# Side-chain variation in a nanobody designed against PqqD

Coenzyme PQQ synthesis protein D (PqqD) is a small peptide chaperone in the biosynthesis of pyrroloquinoline quinone. The target was an actinomycete PqqD, possibly a single domain of the protein. Its binding site comprised a set of β-strands and the neighbouring helices, which the nanobody approached mainly through its third complementarity-determining region (CDR3).

Target sequence: MMNFALAPEVSVTDTEHGTVLLDERTGRYWLLNGTGALALRALLDGTSPQGVVASLCQRFPDAGTAQVEQDVDNLLHALRTAKVAAS

Starting nanobody: QVQLQESGGGLVQPGGSLRLSCAASGFTFSNYDMYWVRQAPEKGLEWVSVISSDGSETYYADSVKGRFTVSRDNAKNTLYLQMNSLKPEDAAQYYCAKTEGHDGVYRIYVRGQGTQVTVSS

In silico complex, binder last:
């Protein structure tokens, strides 16, 4: 069981246009839309990726389950590859 | 290798003006929309402005609309921000940025080192 966590150098800020993840070490930053921000917050709260997908599908019933799964997987992969996520 | 170098910051009194520059290299500048963002102490990164790759479209955050003007010179690979009627709440580290990638729920940007704008009271 792997808990999701951000690297210590990454700051998170909610804005009216989305959530910003700033990696202070590289100067890269990420702007997450509303769906991405919800996913990130759930992951940080300890929800499994599977549970995040279920929650998003319930909140957005018109979204396709396969697309939600892909978006969550892509987000996790991207954050881990960039070392924005610690684990 | 993408390099962005901001300059032109400084100390100014309220109501004053500054012009920031961003020298770009390591990519085809004229192919990219360019962004200004800023970060004040105890605040996150705030979007300020964007200008389209050919300079034909500009957009501004409500907090700066009417006071700031973004422009670019694609022949010089340089992005500019003219800041007029500066307020204490405009004090921040200012960065230029370009997109690096995106997916359905995120966009990634690379920024420079920034230039400090301080507005005295």
């Amino acid at each position: 069981m792997m808990n999701f966590a951000l690297a210590p150098e990454v700051s998170v800020t909610d804005t009216e246009h989305g959530t910003v993840l700033l990696d202070e070490r590289t100067g890269r930053y990420w702007l997450l839309n509303g769906t991405g921000a919800l996913a990130l917050r759930a992951l940080l709260d300890g929800t499994s990726p599977q549970g995040v997908v279920a929650s998003l599908c319930q909140r957005f019933p018109d979204a396709g389950t396969a697309q939600v799964e892909q978006d969550v997987d892509n987000l996790l992969h991207a954050l881990r590859t960039a070392k924005v996520a610690a684990s | 290798q993408v390099q962005l170098q901001e300059s032109g910051g400084g100390l100014v009194q309220p109501g004053g003006s500054l012009r920031l520059s961003c020298a770009a290299s390591g990519f085809t500048f004229s192919n990219y929309d360019m962004y200004w963002v800023r970060q004040a102490p105890e605040k996150g990164l705030e979007w300020v402005s964007v200008i389209s790759s050919d300079g034909s479209e500009t957009y501004y955050a409500d907090s700066v609309k009417g006071r700031f003007t973004v422009s670019r010179d694609n022949a010089k690979n340089t992005l500019y921000l003219q800041m007029n009627s500066l307020k204490p709440e405009d004090a921040a580290q200012y960065y230029c940025a370009k997109t690096e990638g995106h997916d359905g729920v995120y966009r990634i940007y690379v920024r420079g080192q920034g230039t400090q704008v301080t507005v005295s009271s």

Residues were numbered sequentially along each chain, not by an antibody scheme. All structures and effects on binding were computational predictions, and none was measured. Each step applied mutations to the current lead and was judged against it.

## CDR3 between the helices and the strands

Step 1 introduced V105L/I108L. Binder V105 lay against target N33, T35, G36, D71 and L75, while binder I108 rested on target W30. The predicted effect was positive, and the variant became the current lead. L105 kept the backbone hydrogen bond to N33 but no longer packed against that residue, L108 stayed on W30, and binder Y106 gained contact with target L32. Leucine may have fitted better between the helices, although neither mutation was tested alone.

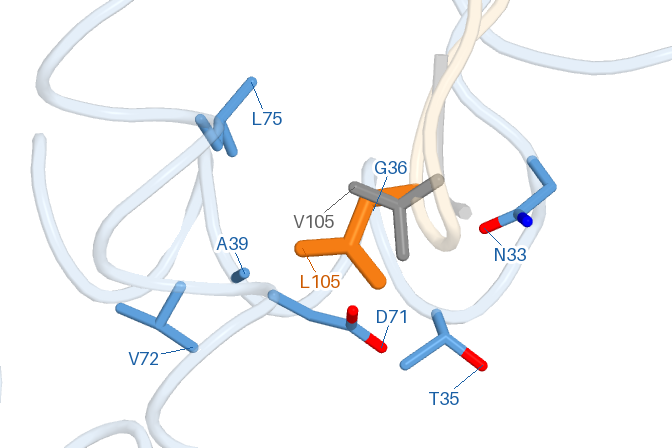
V105L is shown with the old side chain in gray, the new one in orange, and target residues including T35, G36, D71 and L75 in blue. These views use one predicted model apiece and draw its polar contacts as dashes; the description keeps to bonds found in a majority of the models.

Step 2 combined D103L/L108I. Binder D103 hydrogen-bonded to target N74 and sat near the like-charged D71, and binder L108 touched target W30. The predicted effect was strongly negative, with no reliable binding pose. Leucine could not make the hydrogen bond, which perhaps mattered more than relief from charge repulsion.

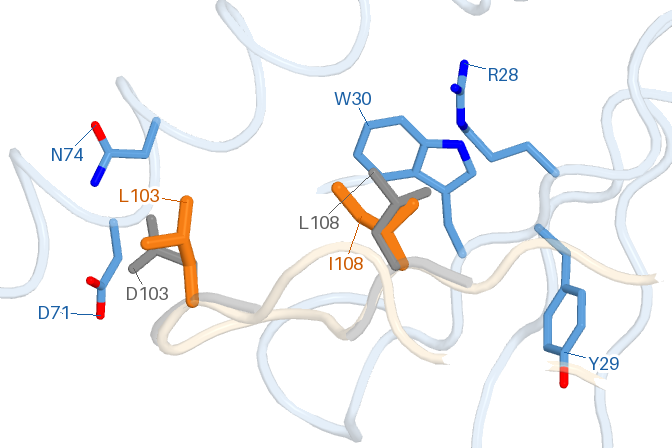
D103L/L108I is shown with target W30, D71 and N74.

In step 3, L108I/V110L altered the residues lying on target W30 and R28, respectively. This pair had a positive predicted effect and was carried forward. Both positions kept their partners, and the larger L110 may have covered more of the aliphatic stem of R28. Because L108I was tolerated here, D103L became the likelier cause of the loss in step 2.

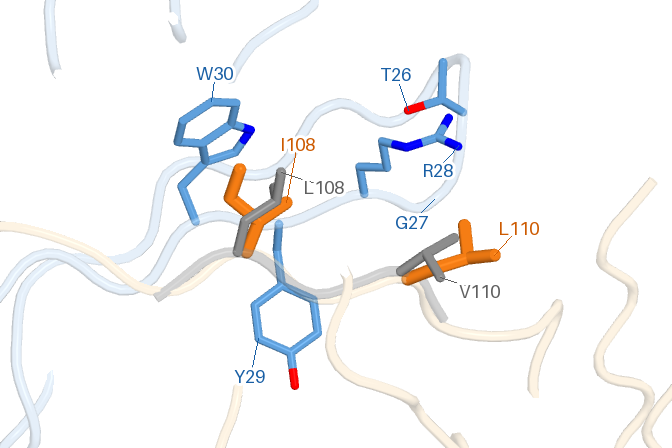
L108I/V110L appears beside target residues T26 to W30.

## The strand pairing at target Y29 and L31

Step 4 tested R107N/Y109W. Binder R107 and Y109 formed backbone hydrogen bonds with target L31 and Y29, respectively, and Y109 also packed against Y29. The effect on predicted binding was strongly negative. All of these contacts persisted, so they did not explain the loss.

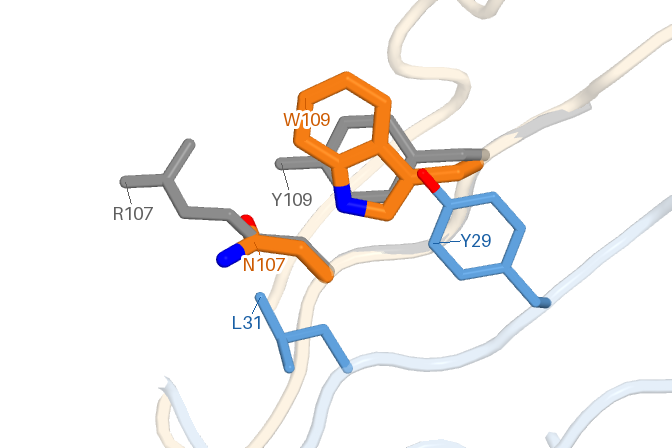
R107N/Y109W is drawn with target Y29 and L31.

Step 5, G104Q/Y109W, again replaced the tyrosine on target Y29, together with a glycine whose backbone bonded to target N33. Here the predicted effect was negative. Those contacts remained, Q104 packed against target D71, and binder D103 no longer lay close to that aspartate. The milder loss than in step 4 suggested either that R107N had carried its own cost or that G104Q partly compensated.

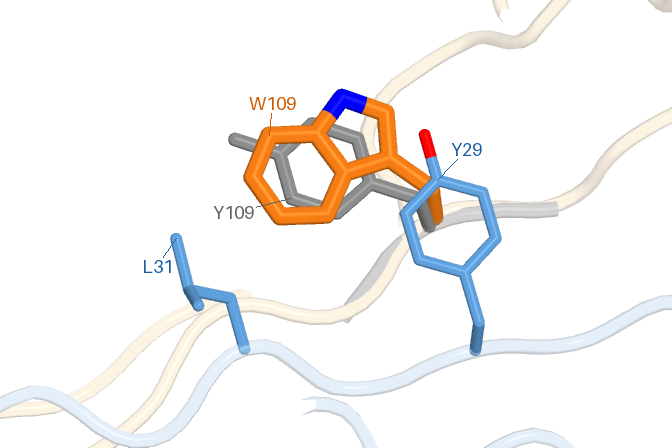
Y109W is shown beside target Y29 and L31.

With R107Y/Y109A, step 6 changed both residues paired with the backbone of target L31 and Y29. A large negative effect was predicted. The pairing survived, Y107 packed against both target residues, A109 still touched Y29, and binder L45 gained contact with target V20. An aromatic ring at 107 apparently could not make up for the loss of the original side chains.

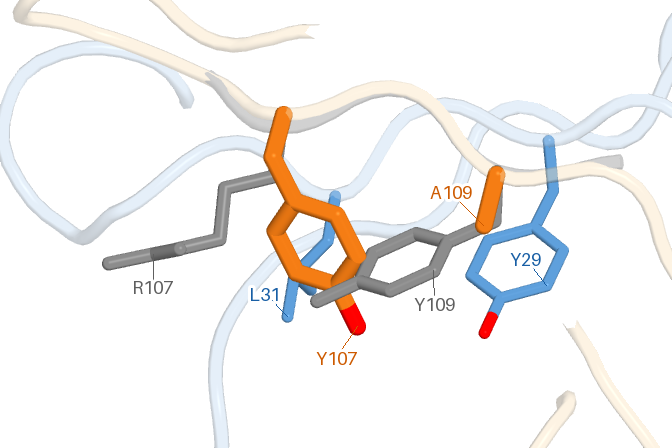
R107Y/Y109A appears with target Y29 and L31.

Step 7 made E100D/R107L. Binder E100 formed a salt bridge with target R28 and packed against it, while R107 paired with target L31. The predicted effect was strongly negative, and the nanobody could not be placed with confidence. The shorter aspartate may have reached R28 poorly, but the loss of binder R107 could equally have been responsible.

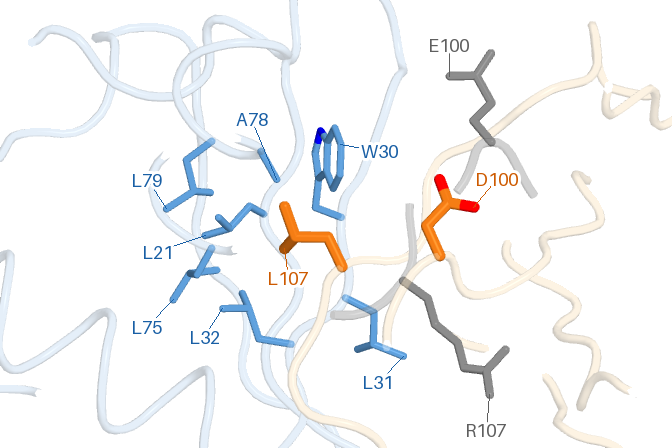
E100D/R107L is shown with target residues including W30, L31 and L32.

Step 8 placed β-branched residues at two positions through L105I/R107T. Binder L105 had nestled among target T35, G36, D71 and L75, and R107 had bonded to the backbone of target L31. The predicted effect proved negative. These contacts were retained and I105 added packing on target N33, leaving the cause unclear.

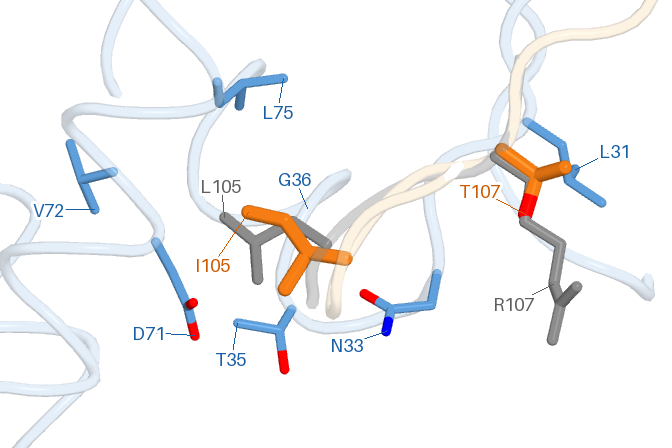
L105I/R107T is drawn among target L31, N33, T35, G36, D71 and L75.

In step 9, R107V/Y109L put aliphatic side chains on the residues paired with target L31 and Y29. Its predicted effect was strongly negative. The backbone bonds held, but L109 packed on L31 instead of Y29. In the binder framework, R111 lost contact with target L22 and gained a hydrogen bond to Y29, while L45 met target V20. The binder's tyrosine may therefore have helped to organize the packing around Y29.

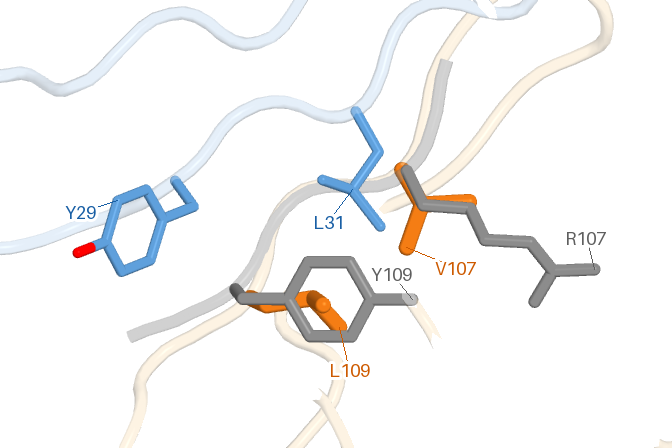
R107V/Y109L is shown next to target Y29 and L31.

## The helical surface and the strand around target W30

Step 10, D103L/L105V, replaced the aspartate bonded to target N74 and shortened the leucine lying between the target helices. The predicted effect was strongly negative, and no dependable pose emerged. Valine at 105 had supported a pose in the starting design, so suspicion again fell mainly on D103L.

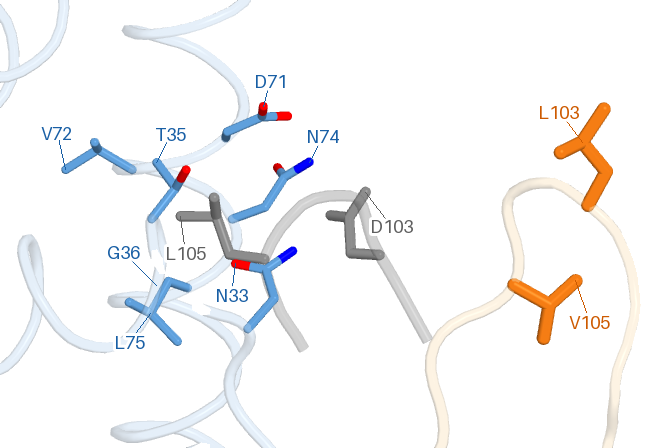
The D103L/L105V variant is laid onto the earlier design's pose, with target N33, D71, N74 and L75 among the residues drawn.

Step 11 introduced A97W/L105N. Binder A97 only grazed target Y29, whereas L105 packed against target T35, G36, D71 and L75. The pair had a large negative predicted effect and left the binding mode uncertain. Tryptophan may have crowded Y29, or asparagine may have been too polar for a position beside L75.

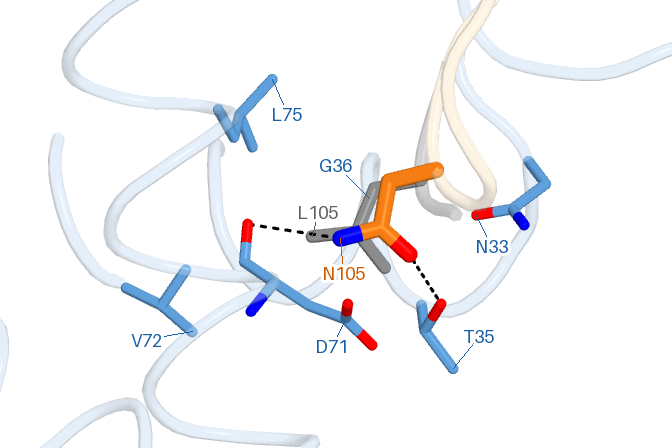
L105N is shown among target T35, G36, D71 and L75.

In step 12, D103F/Y109D changed the hydrogen-bonding partner of target N74 and the ring resting on target Y29. The effect was predicted to be strongly negative, without a trustworthy pose. Either mutation was a plausible cause, since one removed a polar contact and the other put a charge in place of aromatic packing.

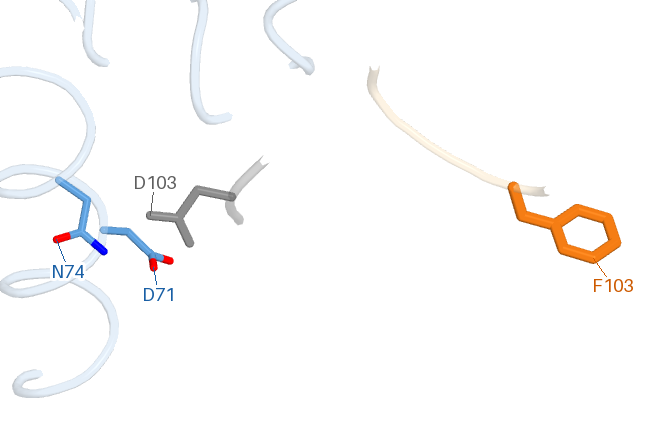
D103F is shown near target D71 and N74, with the variant superimposed on the earlier design's pose.

Step 13 tested E100Q/I108W, affecting the salt bridge to target R28 and the packing on target W30. The predicted effect was strongly negative, and the complex could not be modelled reliably. Glutamine lacked the charge for a salt bridge, and tryptophan may have been too bulky beside W30, but their contributions could not be separated.

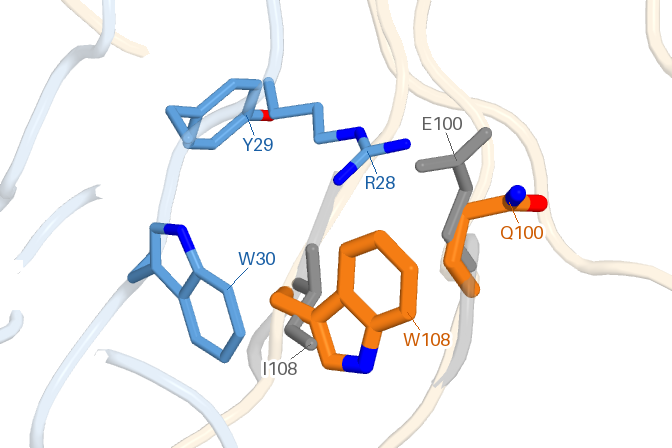
E100Q/I108W appears with target R28, Y29 and W30.

Step 14, L105M/Y109I, altered the leucine between the target helices and the tyrosine on target Y29. A strongly negative effect was computed. M105 reached target A39 and V72 but left T35, and I109 touched both Y29 and L31. Binder Q39 gained a hydrogen bond to target Y29 and binder L45 met target V20, while binder R111 lost target L22. The resemblance to step 9 hinted that removing the ring at 109 was costly despite the new contacts.

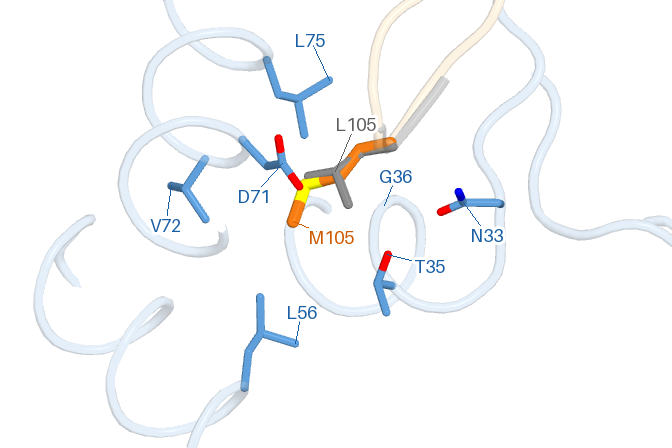
L105M is drawn with target residues including G36, A39, D71, V72 and L75.

In step 15, E100R/I108N reversed the charge paired with target R28 and made the residue on target W30 polar. The predicted effect was negative by a wide margin. R100 packed against R28, bringing two positive charges together, while N108 stayed on W30 and hydrogen-bonded to the backbone of target Y29. Repulsion, poorer hydrophobic packing or both probably outweighed the new bond.

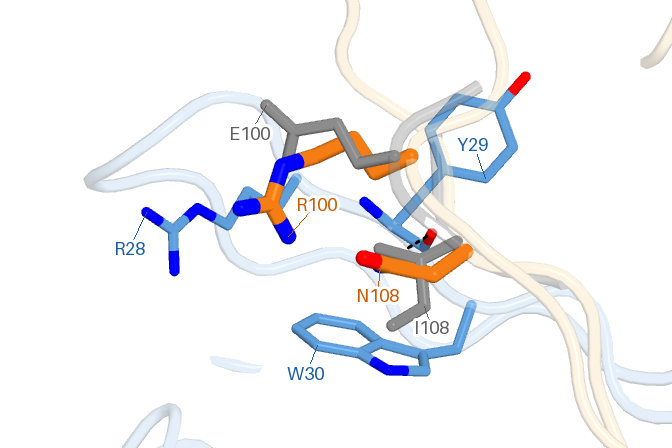
E100R/I108N is shown beside target R28, Y29 and W30.

Step 16 combined T99Q/G104S. Binder T99 had no consistent contact with the target, and G104 bonded to target N33 through its backbone. The predicted effect was positive, making this variant the current lead. S104 kept that bond and added one to target D71, whereas Q99 still lacked a steady partner. Binder L45 gained contact with target V20, and binder D103 stopped packing against target N74 but retained its hydrogen bond. The bond to D71 offered the simplest explanation, although an indirect contribution from Q99 remained possible.

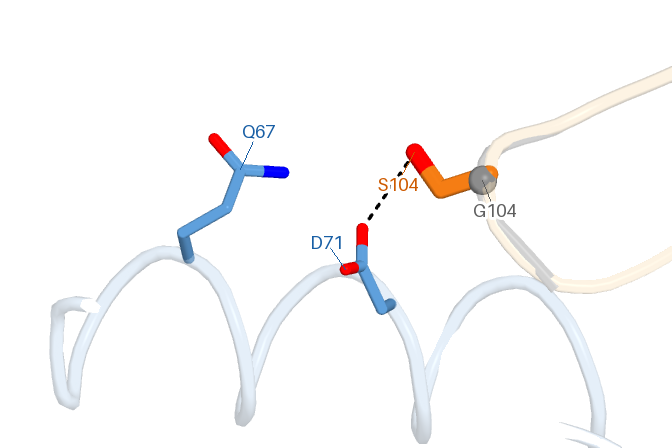
G104S is shown with target Q67 and D71.

## The interface as a whole

The best design overall carried T99Q/G104S/V105L/V110L, with position 108 back at its starting isoleucine. Its modelled interface was confident, and the predicted effect relative to the start was strongly positive.

Final nanobody: QVQLQESGGGLVQPGGSLRLSCAASGFTFSNYDMYWVRQAPEKGLEWVSVISSDGSETYYADSVKGRFTVSRDNAKNTLYLQMNSLKPEDAAQYYCAKQEGHDSLYRIYLRGQGTQVTVSS

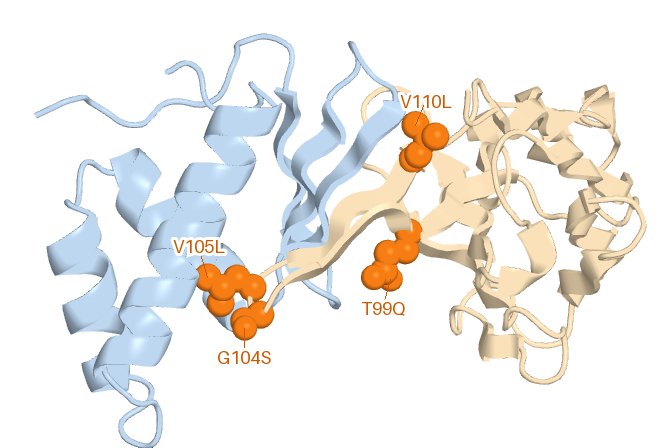
The whole final complex is shown with the target in pale blue, the binder in pale orange, and the side chains that differ from the start as orange spheres.

The predictions favored a binder whose residues 105, 107, 109 and 111 paired backbone to backbone with target N33, L31, Y29 and G27. Along this segment they preferred leucine at 105 between the helices, with Y106 and I108 on target W30, tyrosine at 109 on target Y29, and leucine at 110 on target R28. The favored polar residues were glutamate at 100 for target R28, aspartate at 103 for target N74, and serine at 104 for target D71. Binder framework residues L45 and W47, which were never varied, extended the interface to target V20 and H17.

Because mutations always came in pairs, these preferences remained inferences. Every variant that replaced binder E100, D103, R107 or Y109 had weaker predicted binding, even though R107 showed only a backbone contact. The predictions thus favored keeping those four residues and avoiding hydrophobic side chains at 103, polar ones at 105 and 108, and tryptophan at 97 or 108.